Q: How can a nanobody grip a mostly helical surface where greasy leucine, valine and alanine side chains sit among lysines and other polar groups? The target is a bacterial nucleoid-associated protein.

Target: MSLKDKYDLVKKAKELQKKLRAEVVEVNAGAVNIVINGEQKVQSVNIDKAQIDVNNLEKLEREIKSALEQAVTKSQQIAANIAKGMGLGF

Starting nanobody: QVQLQESGGGLVQPGGSLRLSCIASGRTDGVQMVGWFRQVPGKERTFVSGILLGAGVAYYVNSVKGRFTISRDRAKNTVYLQMNSLKPEDTAVYYCAAIDLDKDEFYWGQGTQVTVSS

Predicted complex (target, then binder):
């Protein structure tokens, strides 16, 4: 592989990675708030204690599952949009 | 340091399929991308497809789009290249590379032969 081809590949990959790291999305499901970036790295998790019923933790568990599923989905959408906007051959 | 092992190469007829595997072992921290490359004797190694491990974003050269699919299994530290509708011009030694984008370092496997012939 030529030095130019290696350089071009690494440069494009670095640019994509930088954009993915910088883009964040917030998701909410009931009492649960998650912020995630385009690399599927969770930035924060917050739980609104005022919405928690300690006698019904099954509801909180469902809300956590929903928030995680939404976070993964939205992170994947961000990644796809960034890759498309950069003209990569995906 | 990361070590890579390719497998899954072989002899197939035109139109056939193969699935290559790239299994990583050792130190994988700092590896952000895995790429598949191929080399024909007497020519330089050329890029085929890659995947950013963080986002799972796949990337293909035009000559293989729609025919090849790169994927990963995080639990097994394995990257796959599914090769469909194979053509004689796909004949090459296929290498995987683990890429540290921050250090501009490539760590290569030993390669697996793919031969597409009648």

A: It has to cover the nonpolar patches while leaving the charges a partner or access to water. All structures and outcomes here are computed rather than measured, with each effect coming from a comparison of predicted interfaces. Numbering is sequential along each chain, not by an antibody scheme.

At the start, the binder's framework residues F37 and F47 rest on target L9, its CDR3 lies along the target helix from K6 to K14, and its CDR2 reaches target L16, L20, E39 and L88. Each round makes replacements in the best design so far and is judged against it.

Q: Are A55->S, L101->W and D102->S together predicted to be favourable or unfavourable for binding?

A: Unfavourable. In CDR2, serine 55 loses alanine's contact with target L20. In CDR3, the tryptophan still covers target V10, A13 and K14 and reaches Q17, but the backbone hydrogen bond to K14 goes. Position 102 hardly engages either way. Either loss could matter, and the replacements cannot be separated.

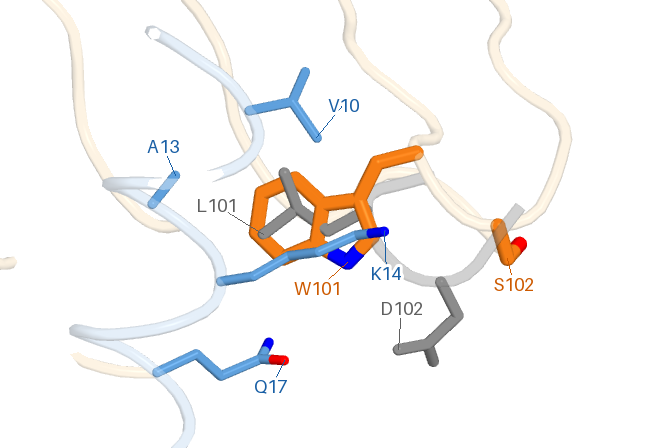
L101->W and D102->S near target V10, A13, K14 and Q17, with old side chains gray, new ones orange and target residues blue. Each close-up shows one of several predicted models, with close polar atoms joined by dashes; the text goes by what most predictions agree on, which may be fewer bonds.

Q: Is predicted binding preserved, improved or reduced following L52->S?

A: Greatly reduced. This CDR2 leucine lies against target L16, which serine only grazes. Binder V57 and Y59 find new contacts, but these do not compensate. Position 52 probably needs enough length to cover L16.

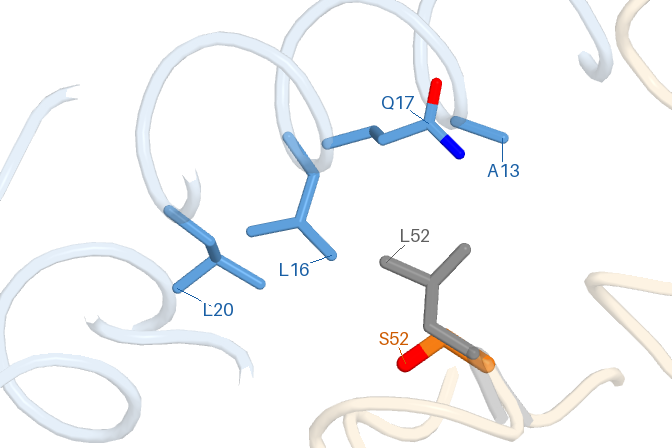
L52->S beside target A13, L16, Q17 and L20.

Q: Is F106->K a neutral change as far as predicted binding goes?

A: No, it's severely detrimental, and the complex can no longer be modelled with confidence. The CDR3 phenylalanine nestles among target M1, K6, L9 and V10. Lysine presumably fails by trading a broad nonpolar ring for a positive charge next to target K6.

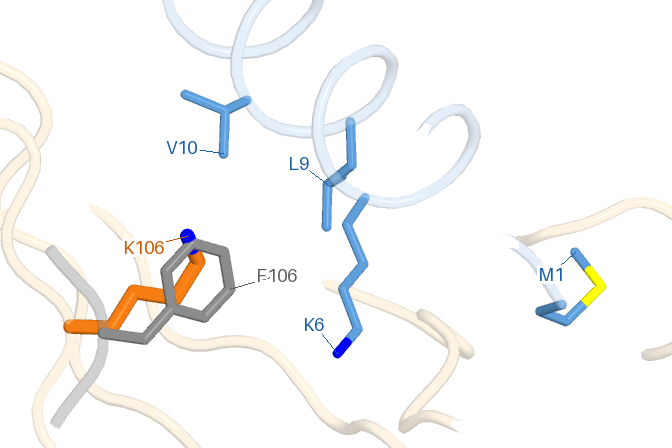
F106->K among target M1, K6, L9 and V10.

Q: Suppose L101->F were present. Would the nanobody be expected to become a poorer binder?

A: No, about as good as before. The ring gives up target V10, gains Q17, and keeps A13 and the backbone hydrogen bond to K14. Binder Q32 gains hydrogen bonds to target Q17 and R21, while binder A55 leaves target L20. The exchanges seem to cancel, and leucine stays.

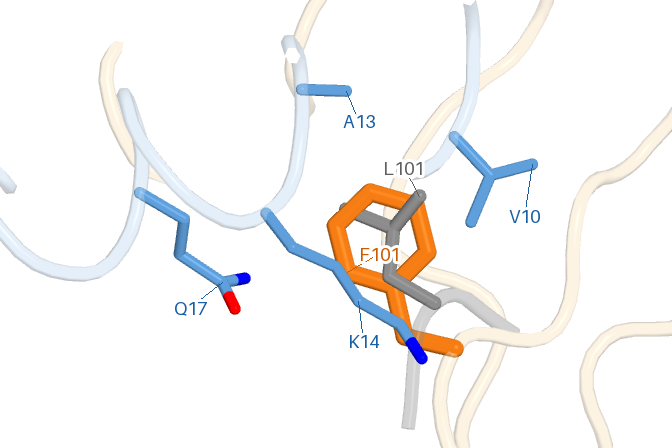
L101->F against target V10, A13, K14 and Q17.

Q: Do the predictions make Q32->D with D104->E favourable or unfavourable?

A: Favourable, and both are carried forward. In CDR1, glutamine 32 only brushes target Q17, whereas aspartate hydrogen-bonds to it. In CDR3, glutamate 104 lies on target V10 and forms a salt bridge with K14, plausibly because it is a carbon longer than aspartate. Either replacement could supply the gain.

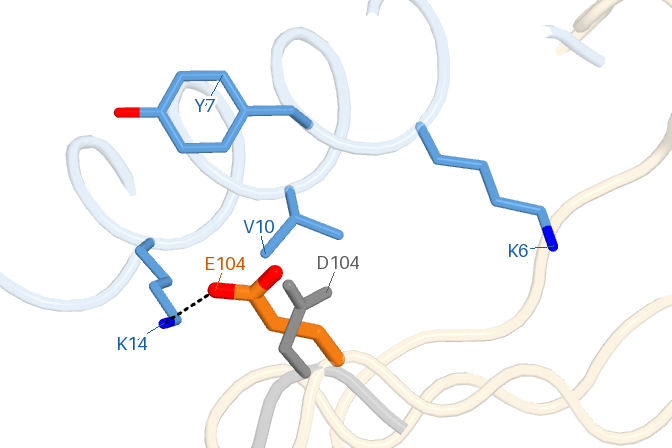
D104->E near target K6, Y7, V10 and K14.

Q: Following G54->L and Y59->I, is modelled binding preserved, improved or reduced?

A: Improved, so both CDR2 replacements stay. Leucine 54 leans on target E39, which glycine scarcely reaches. Position 59 gives up tyrosine's hydrogen bond to target K12 and settles among L16, L88 and F90, a greasy cluster that suits isoleucine. Their separate shares are unknown.

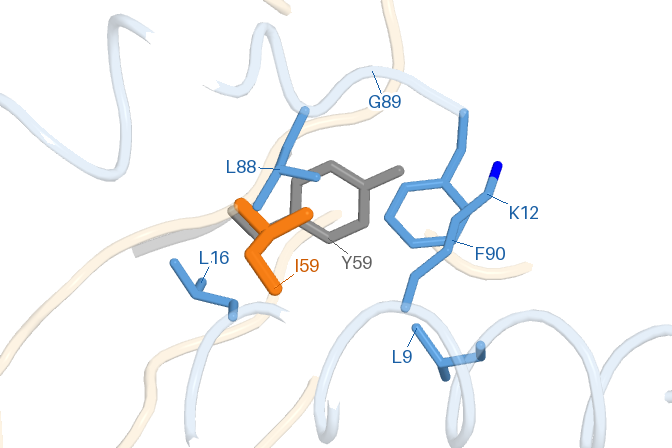
Y59->I with target K12, L16, L88 and F90.

Q: Is L101->I with F106->N expected to be neutral?

A: No, it's strongly detrimental, leaving no reliable docked arrangement. Asparagine is small and polar for the patch around target L9 and V10, and isoleucine's branching may fit the helix at A13 less well. The earlier lysine result casts suspicion on position 106 without clearing 101.

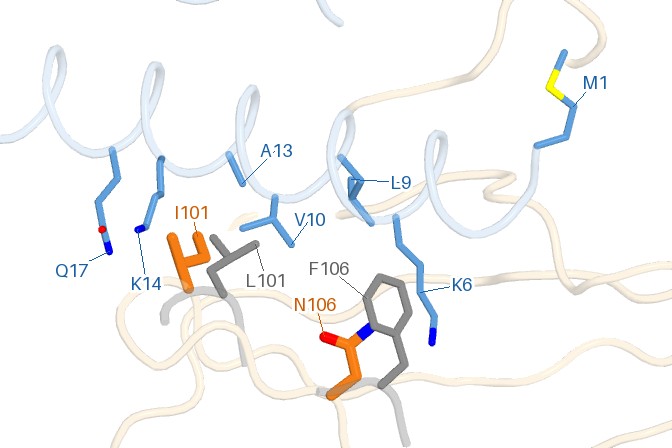
L101->I and F106->N along target K6, L9, V10, A13 and K14.

Q: Suppose L54->N and A55->H were present. Would predicted binding be poorer?

A: Yes, much poorer. Asparagine largely withdraws from target E39, and histidine touches E39 but loses L20. Farther off, binder D32 loses its hydrogen bond to target Q17, I59 leaves target L88, and E44 comes near the like-charged target D5. Such scattered changes suggest that altering this loop tip shifts the whole nanobody.

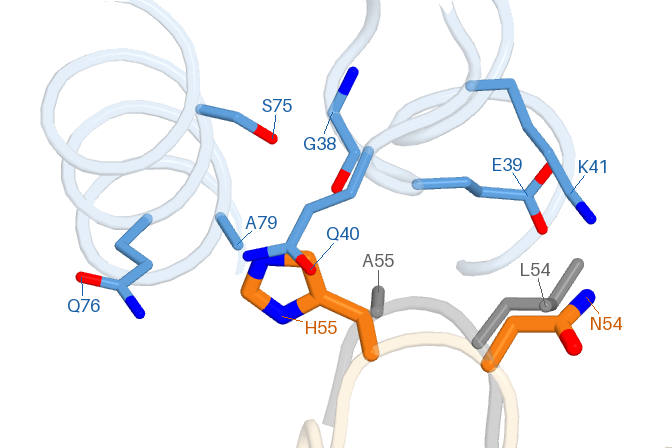
L54->N and A55->H near target G38, E39, Q40 and K41.

Q: Are D32->N and L52->Q computed to be favourable or unfavourable?

A: Unfavourable. Asparagine keeps the hydrogen bond to target Q17, and glutamine keeps L16 while adding L20 and a hydrogen bond to E39. However, binder V57 loses target L20, I59 loses target L16, and L101 loses its backbone bond to target K14. Local gains may be outweighed by a looser fit elsewhere.

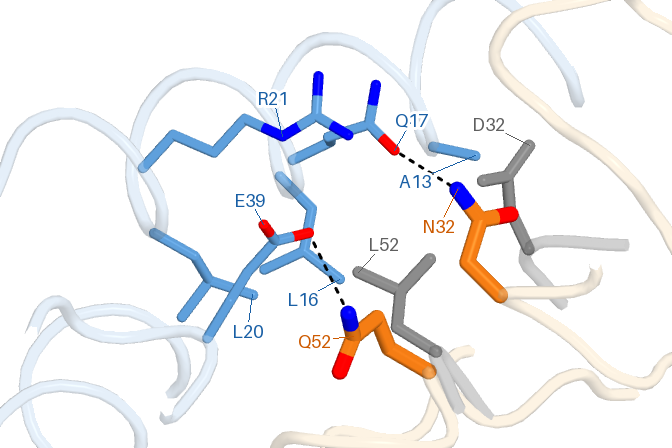
D32->N and L52->Q around target L16, Q17, L20 and E39.

Q: With L54->T and L101->G, is predicted binding preserved, improved or reduced?

A: Sharply reduced, with no dependable placement on the target. Glycine removes the side chain covering target V10, A13 and K14 and may make CDR3 floppier. Threonine has less reach toward target E39. Either could be responsible.

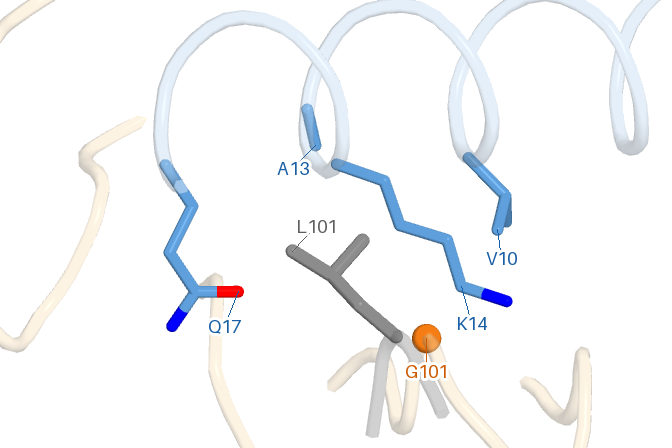
L101->G beside target V10, A13, K14 and Q17.

Q: Do the predictions treat D32->G with I99->E as neutral?

A: No, as highly detrimental, and the binding mode becomes uncertain. Glycine cannot make aspartate's hydrogen bond to target Q17. Isoleucine 99 in CDR3 only skims target L9, but a charge beside that nonpolar residue could be costly to bury.

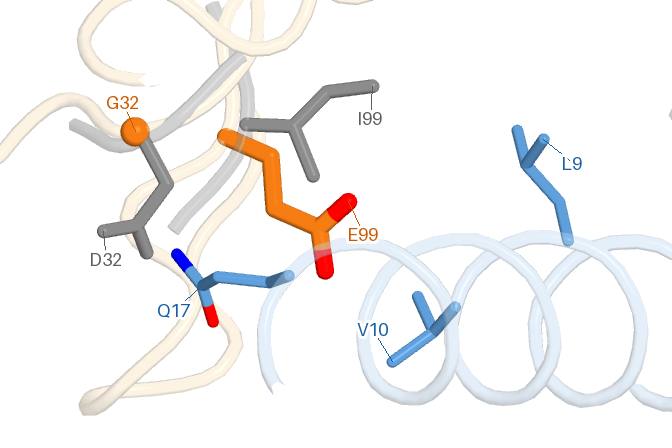
D32->G and I99->E laid onto the earlier design's pose, near target L9, V10 and Q17.

Q: Suppose L52->E and F106->V were present. Would this be a poorer binder in the predictions?

A: Yes, far poorer, with no trustworthy complex. Glutamate brings a charge to the position covering target L16, and valine offers much less surface than phenylalanine to target K6, L9 and V10. This pair alone cannot show which matters.

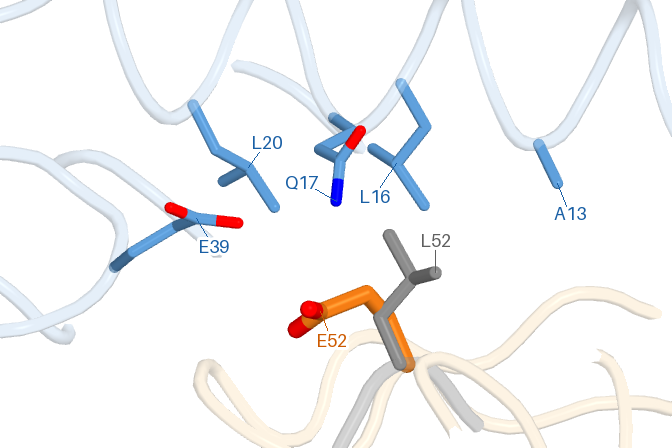
L52->E near target L16, L20 and E39.

Q: Is L52->I with F106->I predicted to be favourable or unfavourable?

A: Very unfavourable, and again the nanobody finds no convincing position. Both side chains stay nonpolar, so greasiness alone seems insufficient. Isoleucine may be a poor substitute for the flat ring against target L9 and V10, though its different shape at target L16 could also contribute.

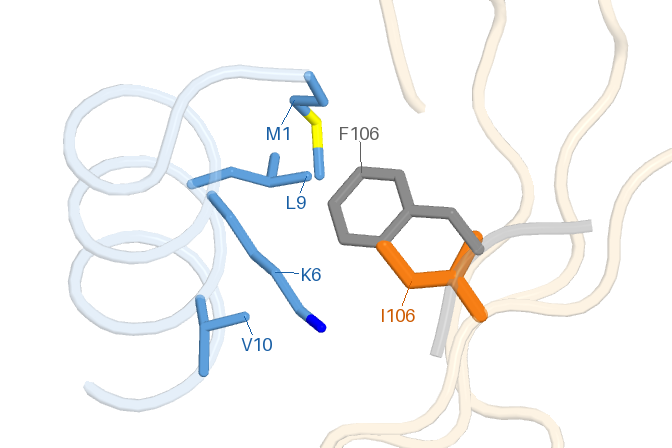
F106->I among target M1, K6, L9 and V10.

Q: Is expected binding preserved, improved or reduced following V34->M and E104->A?

A: Preserved, and neither is adopted. Position 34 in CDR1 has no lasting contact with the target in either form. Alanine 104 still touches target V10, although binder L101 loses its backbone bond to target K14. Glutamate's salt bridge is not consistently present in the models, which may explain why its charge seems dispensable.

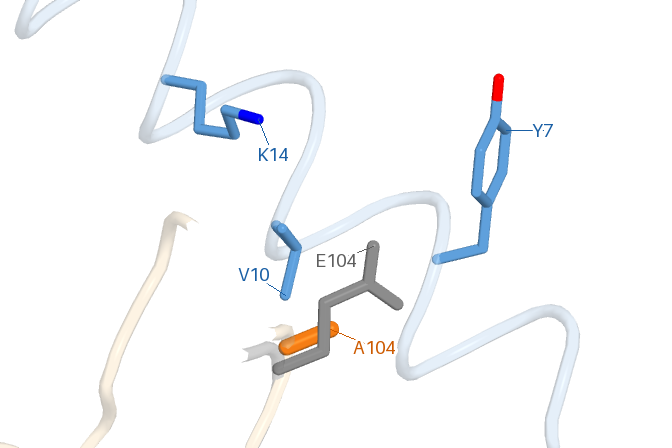
E104->A near target Y7, V10 and K14.

Q: Is A55->S with I59->Y neutral for modelled binding?

A: Yes, neutral, so the best design so far stands. Serine makes only glancing contact with target L20 and E39. Tyrosine exchanges target L16 and F90 for its old hydrogen bond to K12, keeping L88. Position 59 appears to have both a nonpolar and a partly polar way of fitting.

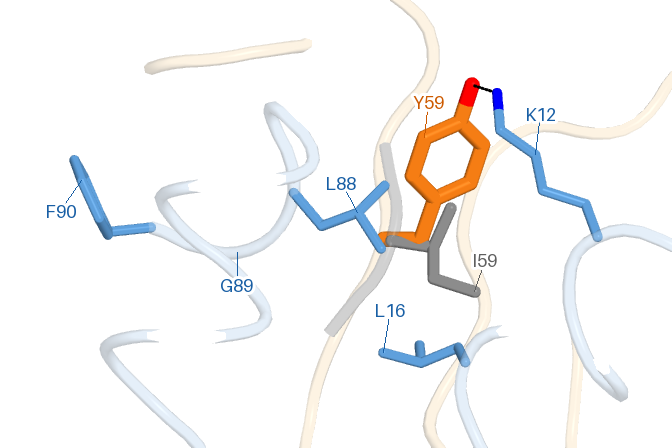
I59->Y with target K12, L16, L88 and F90.

Q: Suppose V57->L, L101->Y and D102->F were present. Would predicted binding be poorer?

A: Yes, much poorer, with no well-defined complex. All three add bulk: at 57 in CDR2, where valine meets target L20 and A79, and at 101 and 102, near target K14. Crowding is plausible, but phenylalanine is tolerated at 101, so a ring there is not an explanation by itself.

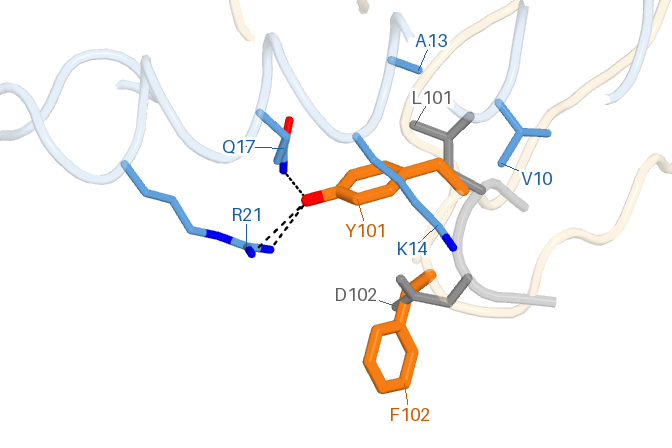
L101->Y and D102->F near target V10, A13, K14, Q17 and R21.

Q: Are L52->E, A55->S and K103->T predicted to be favourable or unfavourable together?

A: Favourable, and all three are kept. Glutamate 52 spans target L16, L20 and E39, perhaps covering the leucines with its carbon stem. Serine 55 keeps target L20, and position 103 in CDR3 stays clear of the target. Binder E104 gains a backbone hydrogen bond to target K6, while L101 loses its own to K14.

The contacts do not fully explain the gain, especially with the new carboxylate close to target E39. Since glutamate is acceptable here, F106->V becomes the likelier cause of the earlier paired loss.

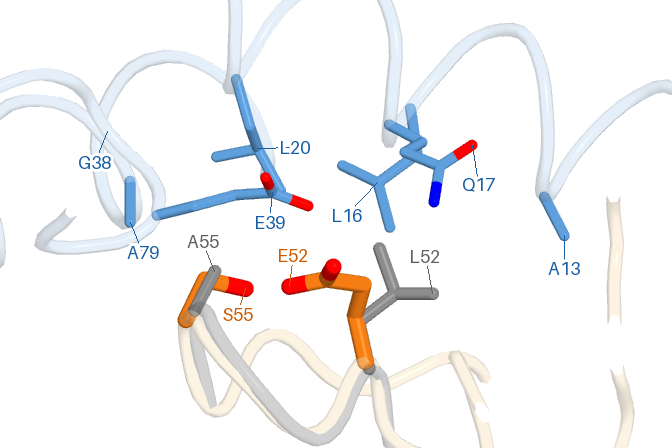
L52->E and A55->S near target L16, L20, G38 and E39.

Q: Following A58->W, is predicted binding preserved, improved or reduced?

A: Improved, and the replacement is kept. This CDR2 alanine hardly reaches target L88. Tryptophan lies over target G89 and F90, and its backbone hydrogen-bonds to that of G89. Binder V57 gains target L88 and F90, and Y60 gains L88, although L101 loses target K14 and Q17. The large ring probably helps hold the target's terminal loop against CDR2.

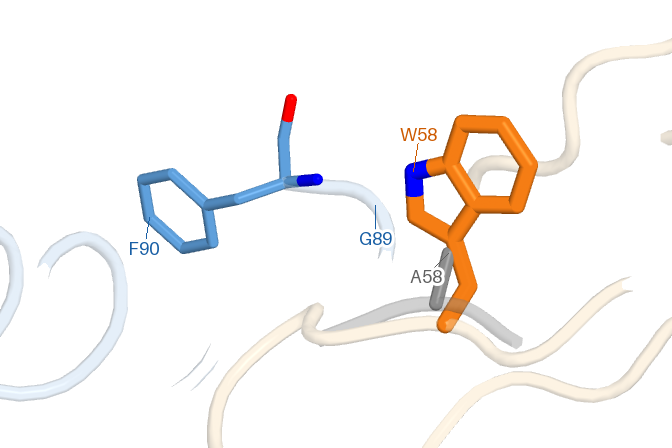
A58->W against target G89 and F90.

Q: Which design is best overall?

A: The one with W58, which is predicted to bind far better than the start and has a confidently modelled interface. It carries Q32->D, L52->E, G54->L, A55->S, A58->W, Y59->I, K103->T and D104->E.

Final nanobody: QVQLQESGGGLVQPGGSLRLSCIASGRTDGVDMVGWFRQVPGKERTFVSGIELLSGVWIYVNSVKGRFTISRDRAKNTVYLQMNSLKPEDTAVYYCAAIDLDTEEFYWGQGTQVTVSS

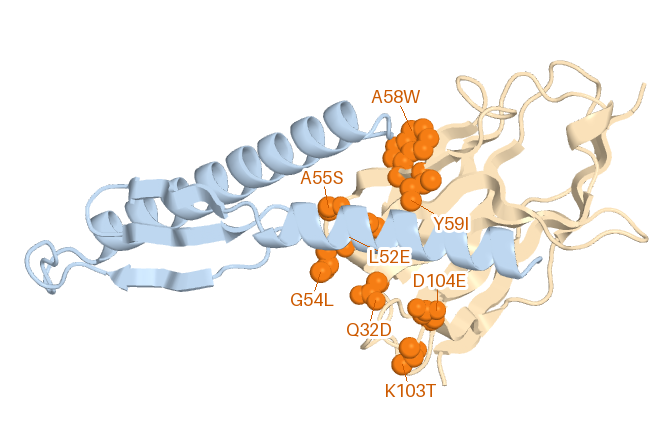
The whole final complex, with the target pale blue, the binder pale orange and side chains that differ from the start as orange spheres.

Q: What does this target want from a binder?

A: The predictions favor nonpolar cover at both ends of the site. At one end, binder F106, F37 and F47 enclose the patch around target M1 and L9. At the other, binder V57, W58, I59 and Y60 gather around target L88 to F90, with tryptophan at 58 the only gain traced to a single replacement. Tyrosine also appears workable at 59.

In between, they favor leucine or phenylalanine at 101 over target A13, a side chain at 52 long enough to cover target L16, and leucine at 54 against target E39. Binder D32 and E104 offer polar partners to target Q17 and K14, though the charge at 104 looks optional.

They disfavor serine at 52 and, most consistently, losing the ring at 106, since every variant without it fares far worse. Glycine at 32 or 101, a charge at 99, histidine at 55 and combined bulk at 57, 101 and 102 also call for caution, though each is seen only alongside other replacements.